Our target today is an MpsC family protein from Bacillaceae, annotated as part of a sodium-translocating system. The site is mostly helical, with some strand and loop, and it mixes hydrophobic patches with charged side chains.

Here is the target: MPEEIYSCEINDRTLLVIRNGILVRIEKELIRLGNGDLLKRVKRNLEKGFLHNNSQFEANLNKQIIESFVDWDFDLDKSVILFILNPTEPNKHSFKQIDIE

And here is our starting minibinder, 92 residues long: MNLESFYPQMYDFMQEVTSNIQKKSGDPSDKVIENLMKLAEEDAEEVEEEEDPFEISPSVSSSSGSSLHSLVPLFAYVFPRRPLRLLKAIAQ

The predicted pose of the binder on its target:
Amino acid sequence: MPEEIYSCEINDRTLLVIRNGILVRIEKELIRLGNGDLLKRVKRNLEKGFLHNNSQFEANLNKQIIESFVDWDFDLDKSVILFILNPTEPNKHSFKQIDIE
Amino acid sequence: MNLESFYPQMYDFMQEVTSNIQKKSGDPSDKVIENLMKLAEEDAEEVEEEEDPFEISPSVSSSSGSSLHSLVPLFAYVFPRRPLRLLKAIAQ
């Protein structure tokens, strides 16, 4: 099932992400068997931990993830993520603390 | 990927799923377990075709009639695909 991901930079500190097609076959069946609440809890824990602790991801963004808010709607097969970001200062060329001249 | 925290959480999740099904209808039938294994294998095949890096073996115990915990390795193969797709989409 193809997942579609759309992102919108609301401003330089706020990124909204919308995901469609977020459930794979095994997840849909677990939900049908009555385990939807258990599935949402585990996905929230794992995805937040994965996103917040990914320093390579933050480096590629050139921004630090301060906070993330994530929720799922399994009936609509959609997810929303709101990222609160801090821009990384370009301290390699500046007089800031790490590159003291 | 934090593998050391991933497997225990998945194992606990499968244990909770098993308990929930047991409370509602008794032990999961072999047919229910077989169907779940088939769906997880189909998902793993799709991830392998689209996914880039890891060679975590998707094959696990061939004896699928005993426990839902047999799903954990397949889920561990399938689950990281979503965070990787998200990371790629955001990096644009």

Every structure and binding effect you'll meet is a computed estimate that still needs testing at the bench. Mutations are always in the binder, and each round is compared with the baseline, the best design so far.

We begin with S61Y, and the predicted verdict is strongly affinity-reducing. Binder Ser61 sits in a loop with no steady hold on the target, yet with tyrosine there, the binder can't be placed reliably. The contacts don't explain this, and we keep the starting design.

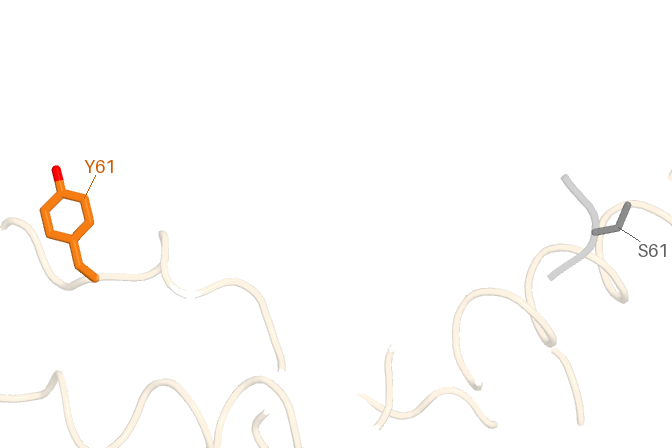
S61Y overlaid on the earlier pose, old side chain gray and new orange; target residues, blue in other close-ups, are too distant to appear. In every panel, a dashed line is a polar contact in that particular model; the discussion ignores those that don't recur across predictions.

Next come Q9E, I21L, L87Q and I90L. Honestly, this mutant looks like a big step backward in predicted binding. In the baseline, helix 1 rests Gln9 on target Leu46, while Ile21 only grazes the surface. Helix 3 sets Leu87 and Ile90 against target Phe57. The mutant has no dependable pose, so we drop it without knowing which change is responsible.

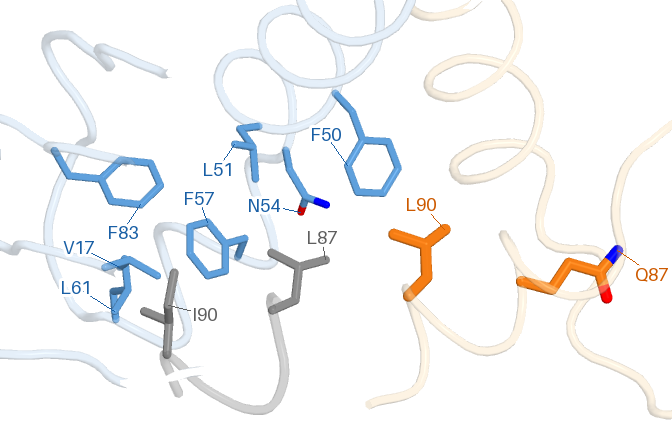
I90L and L87Q overlaid on the earlier pose, near target Val17, Phe50 and Phe57.

Now L39K alone. Per the model, it probably impairs recognition of the target severely. Binder Leu39, in helix 2, lies against target Arg25, Ile26 and Glu29. Lysine might pair with that glutamate, but it also trades a branched hydrophobic group for a charge near arginine, which may be why no clear docking emerges.

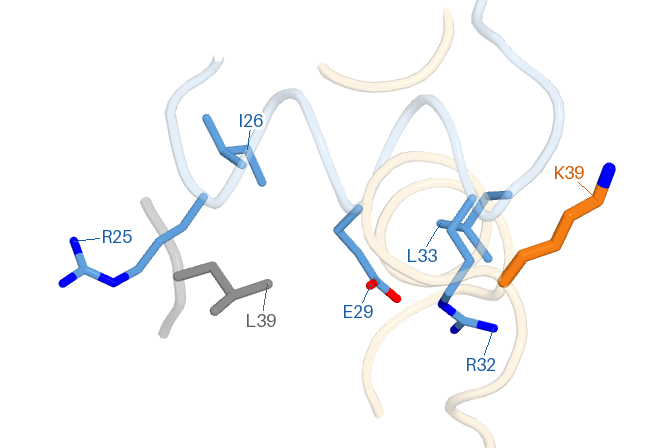
L39K overlaid on the earlier pose, beside target Arg25, Ile26 and Glu29.

What about R82Y? As a result of this mutation, computed affinity falls sharply. Arg82, in binder helix 3, touches target Val24 and hydrogen-bonds to the backbone of target Ile22. Tyrosine would remove a like charge near target Lys43, but the complex becomes uncertain. Perhaps arginine's reach and hydrogen bonding outweigh that repulsion.

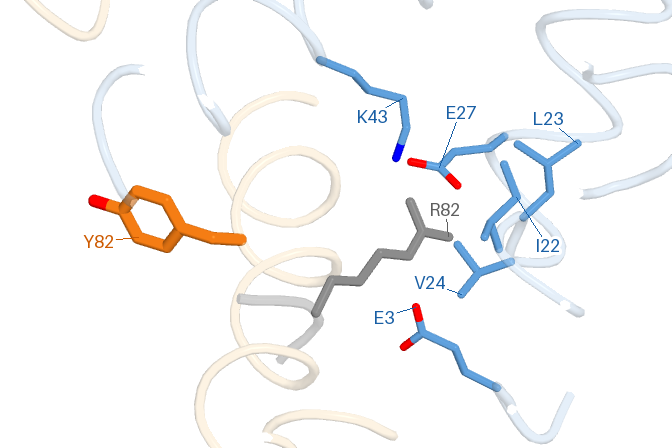
R82Y overlaid on the earlier pose, with target Ile22, Val24 and Lys43.

Still on the starting design, we try F13M, L39M, F75I and F79Y. According to the prediction, this variant binds far worse than the baseline. Binder Phe13 normally nestles among target Leu30, Leu38, Leu39 and Val42. Binder Phe75 covers target Ile26 and Glu27, and binder Phe79 meets target Lys43 and Leu46. The replacements are largely hydrophobic but yield no trustworthy pose, suggesting that shape matters somewhere in this set.

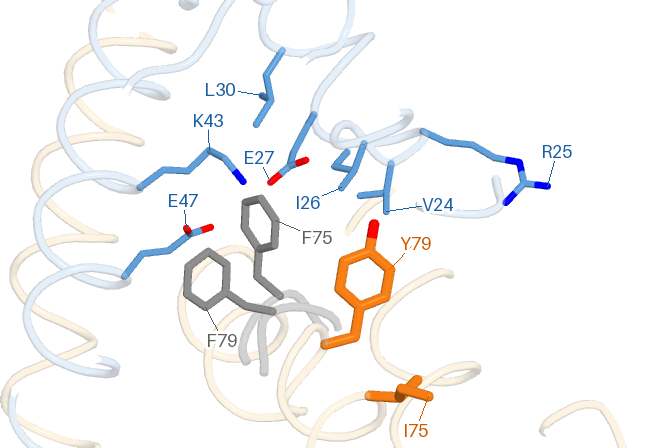
F79Y and F75I overlaid on the earlier pose, near target Ile26, Glu27 and Lys43.

The variant with K24R, L39W, L86F and L87I behaves in the model as a badly compromised binder. Binder Lys24 only skims target Leu33 and Gly34, but all three leucines make real contacts, with Leu86 on target Ile5 and Leu51. The bigger rings may crowd the interface, although without a reliable pose that remains a guess.

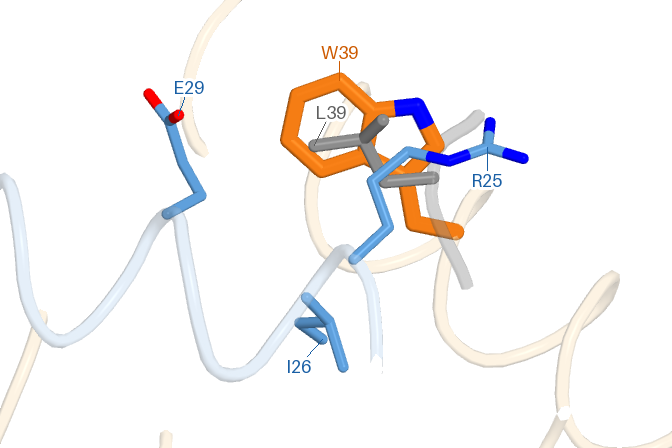
L39W with target Arg25, Ile26 and Glu29.

Take F75M, F79W, R82L and L87Q. The computed label here is strongly affinity-reducing. All four positions face the target from helix 3, and leucine cannot supply the hydrogen bond that binder Arg82 made. The variant finds no convincing placement, so the starting design is still our baseline.

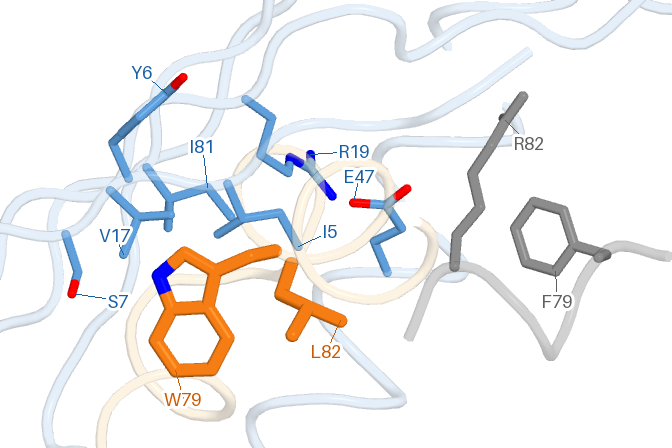
R82L and F79W overlaid on the earlier pose, with target Ile5, Arg19 and Glu47.

Then P83Q, which frankly looks like a large improvement in predicted binding. Glutamine touches target Phe50, just as proline did. Elsewhere, binder Ala91 gains target Phe57, while binder Phe75 and Leu86 lose target Glu27 and Leu51, respectively. Those shifts hardly explain the gain. Proline lacks the backbone hydrogen that a helix uses, so replacing it plausibly steadies helix 3. This becomes our baseline.

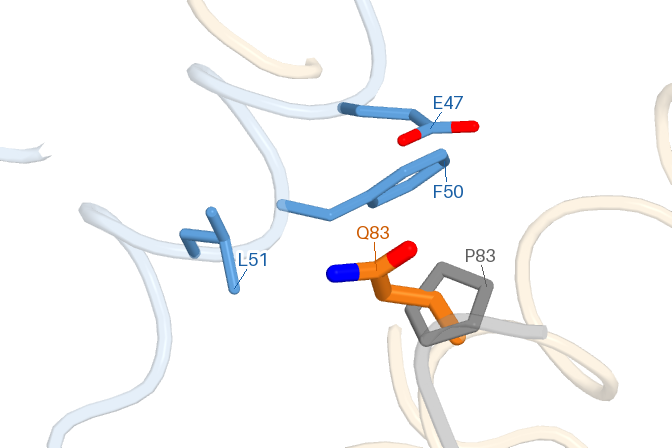
P83Q with target Glu47, Phe50 and Leu51.

On that background we try F6I, F79L, R82I and L86Y, which the model says probably impair recognition. Binder position 6 loses target Phe50, position 79 moves from target Leu46 to Glu27, and position 86 swaps target Ile5 and Arg19 for Pro2 and Ile22. Binder Ile82 still touches target Val24, but gives up arginine's salt bridge to target Glu3 and its backbone hydrogen bond. Any of these could contribute, and we keep none.

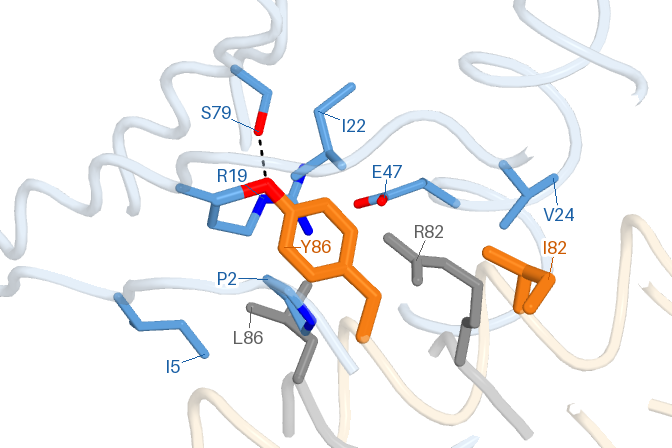
L86Y and R82I with target Pro2, Ile5, Ile22 and Val24.

With L39E, expected affinity drops steeply. The leucine's packing against target Arg25, Ile26 and Glu29 gives way to an unresolved complex. Both charge signs have now failed here, so the likely requirement is a nonpolar surface against the isoleucine and the carbon stems of its charged neighbours.

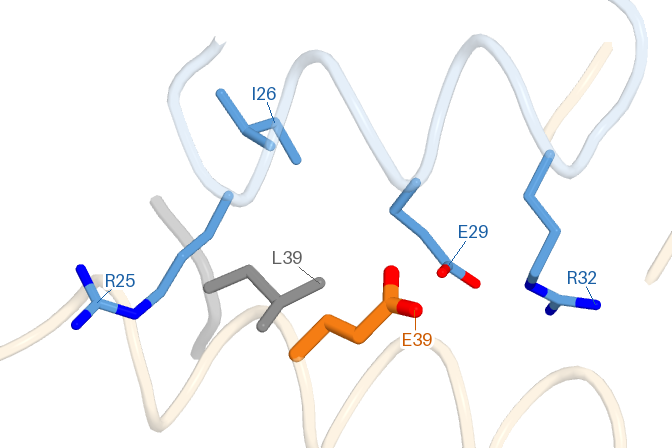
L39E overlaid on the earlier pose, beside target Arg25, Ile26 and Glu29.

Now Q9M, V17G, L36N and Q83L. The prediction has this variant binding much worse than the baseline, with no settled pose. Binder Val17 had touched target Asn35, and binder Leu36 had covered target Ile26, Glu29 and Leu33. Glycine may loosen helix 1, and asparagine may suit that greasy patch poorly, but we can't separate them from the other two mutations.

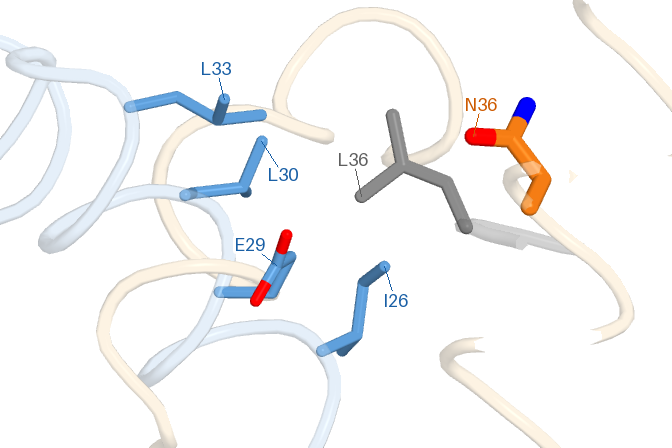
L36N overlaid on the earlier pose, among target Ile26, Glu29, Leu30 and Leu33.

Variant L87M is modelled as about equivalent to the baseline. Methionine keeps leucine's contacts with target Asn54 and Phe57 and adds target Leu51, while binder Ile90 reaches target Phe83. A flexible hydrophobic chain seems tolerated, but the extra contacts bring no clear benefit, so leucine stays.

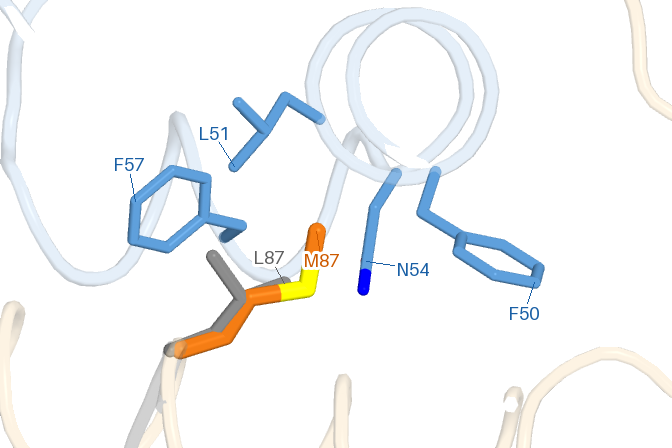
L87M with target Phe50, Leu51, Asn54 and Phe57.

For F75Y, P80V, Q83H and I90L, the predicted verdict is affinity-enhancing. Binder Tyr75 keeps target Ile26 and adds a hydrogen bond to target Glu27. Binder His83 stays on target Phe50 and hydrogen-bonds to target Glu47. Binder Val80 only brushes that phenylalanine, but removes another helical proline, and Leu90 preserves contact with target Val17 and Phe57. Polar pairing and a steadier helix may both help, and all four mutations go forward.

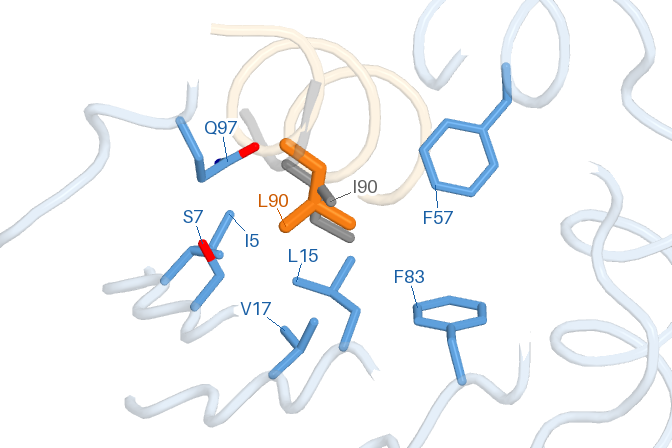
I90L with target Leu15, Val17, Phe57 and Phe83.

Next are F6A, Q9M, F13L and Y75S. Honestly, the computed result looks like a step backward. Binder Ala6 loses target Phe50 and scarcely reaches target Leu46. Binder Ser75 loses the bond to target Glu27 and most of its hold on target Ile26. Binder Leu13 keeps the same partners and Met9 adds target Asn45, so I suspect the two smallest replacements, though neither is tested alone. The baseline stands.

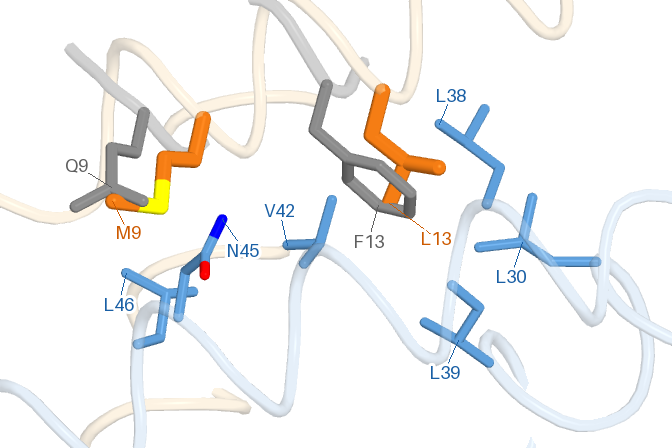
F13L and Q9M with target Leu30, Leu38, Val42 and Leu46.

Then M10K, E16L, V17Q and A91T. Per the model, they probably weaken recognition. Binder Leu16 adds target Val42, and binder Thr91 adds target Phe57 and Leu61. But binder Lys10 and Gln17 lose steady contact, and binder Phe13 slips off target Leu30 and Leu38. Disturbing helix 1's hydrophobic face may cost more than the additions return, and we leave this set behind.

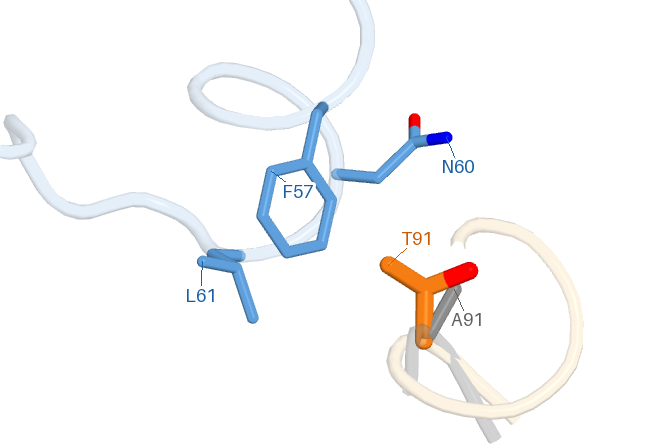
A91T with target Phe57, Asn60 and Leu61.

As a result of F6M, V32I, A76F and L87Q, predicted affinity increases. Binder Met6 retains target Leu46 and Phe50, while positions 32 and 76 make no steady target contact before or after. Binder Gln87 gives up target Leu51 and Phe57, but hydrogen-bonds to the backbones of target Phe50 and Asn53, and through its own backbone to target Asn54. That is an appealing explanation, though L87Q also appeared in two failed sets and is never isolated. All four join the baseline.

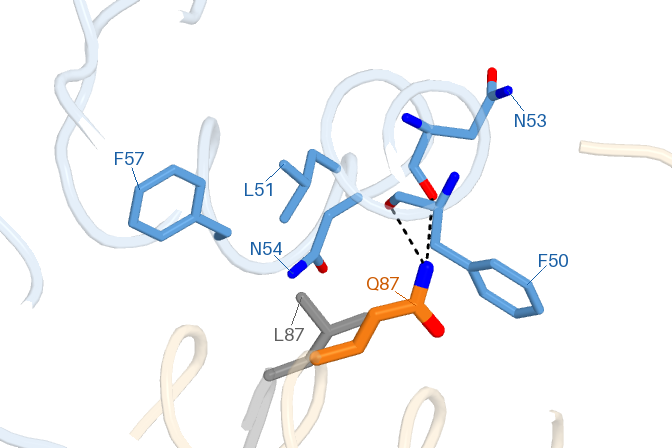
L87Q with target Phe50, Asn53, Asn54 and Phe57.

Now E16Y, L39I, A40R and L86M. According to the prediction, this variant binds far worse than the baseline. Binder positions 16 and 39 keep their partners, Arg40 presses on target Ile26, and Met86 adds target Ile81. Meanwhile, binder Val78 leaves target Val24, binder Arg82 loses its salt bridge to target Glu3, and binder Gln87 loses its bond to target Phe50. A bulky charge against isoleucine might shift the fit, but the contacts don't fully explain so large a drop.

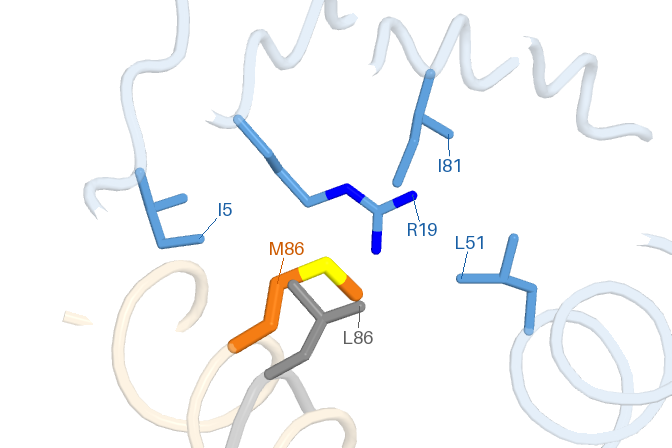
L86M with target Ile5, Arg19, Leu51 and Ile81.

Our best design, then, comes from round sixteen. Relative to the start it carries F6M, V32I, F75Y, A76F, P80V, P83H, L87Q and I90L, and it is predicted to bind far better, with a confidently modelled interface.

Here is its sequence: MNLESMYPQMYDFMQEVTSNIQKKSGDPSDKIIENLMKLAEEDAEEVEEEEDPFEISPSVSSSSGSSLHSLVPLYFYVFVRRHLRLQKALAQ

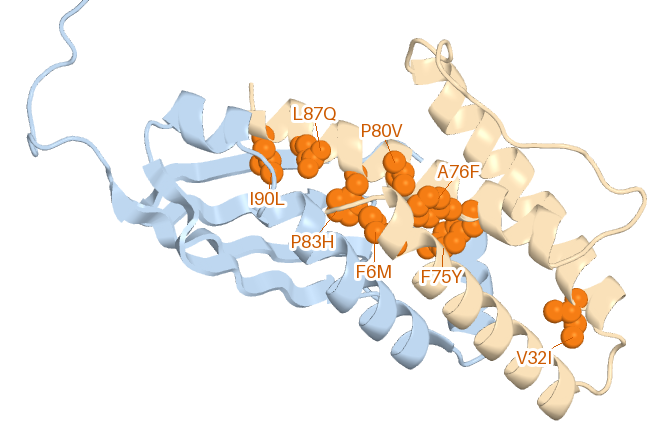
The final complex, target pale blue and binder pale orange, with side chains that differ from the start as orange spheres.

So what does this target want? On binder helix 1, the predictions favor substantial hydrophobic side chains: methionine or phenylalanine at position 6 against target Leu46 and Phe50, and Phe13 and Val17 against target Leu30 and Leu38. On helix 2, they favor leucines at 36 and 39 around target Ile26. Binder Glu42, Asp43 and Glu46 form salt bridges with target Arg25, although no round tests them.

On helix 3, they favor packing combined with well-placed polar groups: Tyr75 to target Glu27, Arg82 to target Glu3 and the nearby backbone, His83 and Gln87 around target Phe50, and Leu86 and Leu90 on target Ile5 and Phe57, respectively. Much of that rests on grouped mutations. The single mutations give the firmest advice: avoid proline at binder position 83, a charge at 39, and tyrosine at 61 or 82.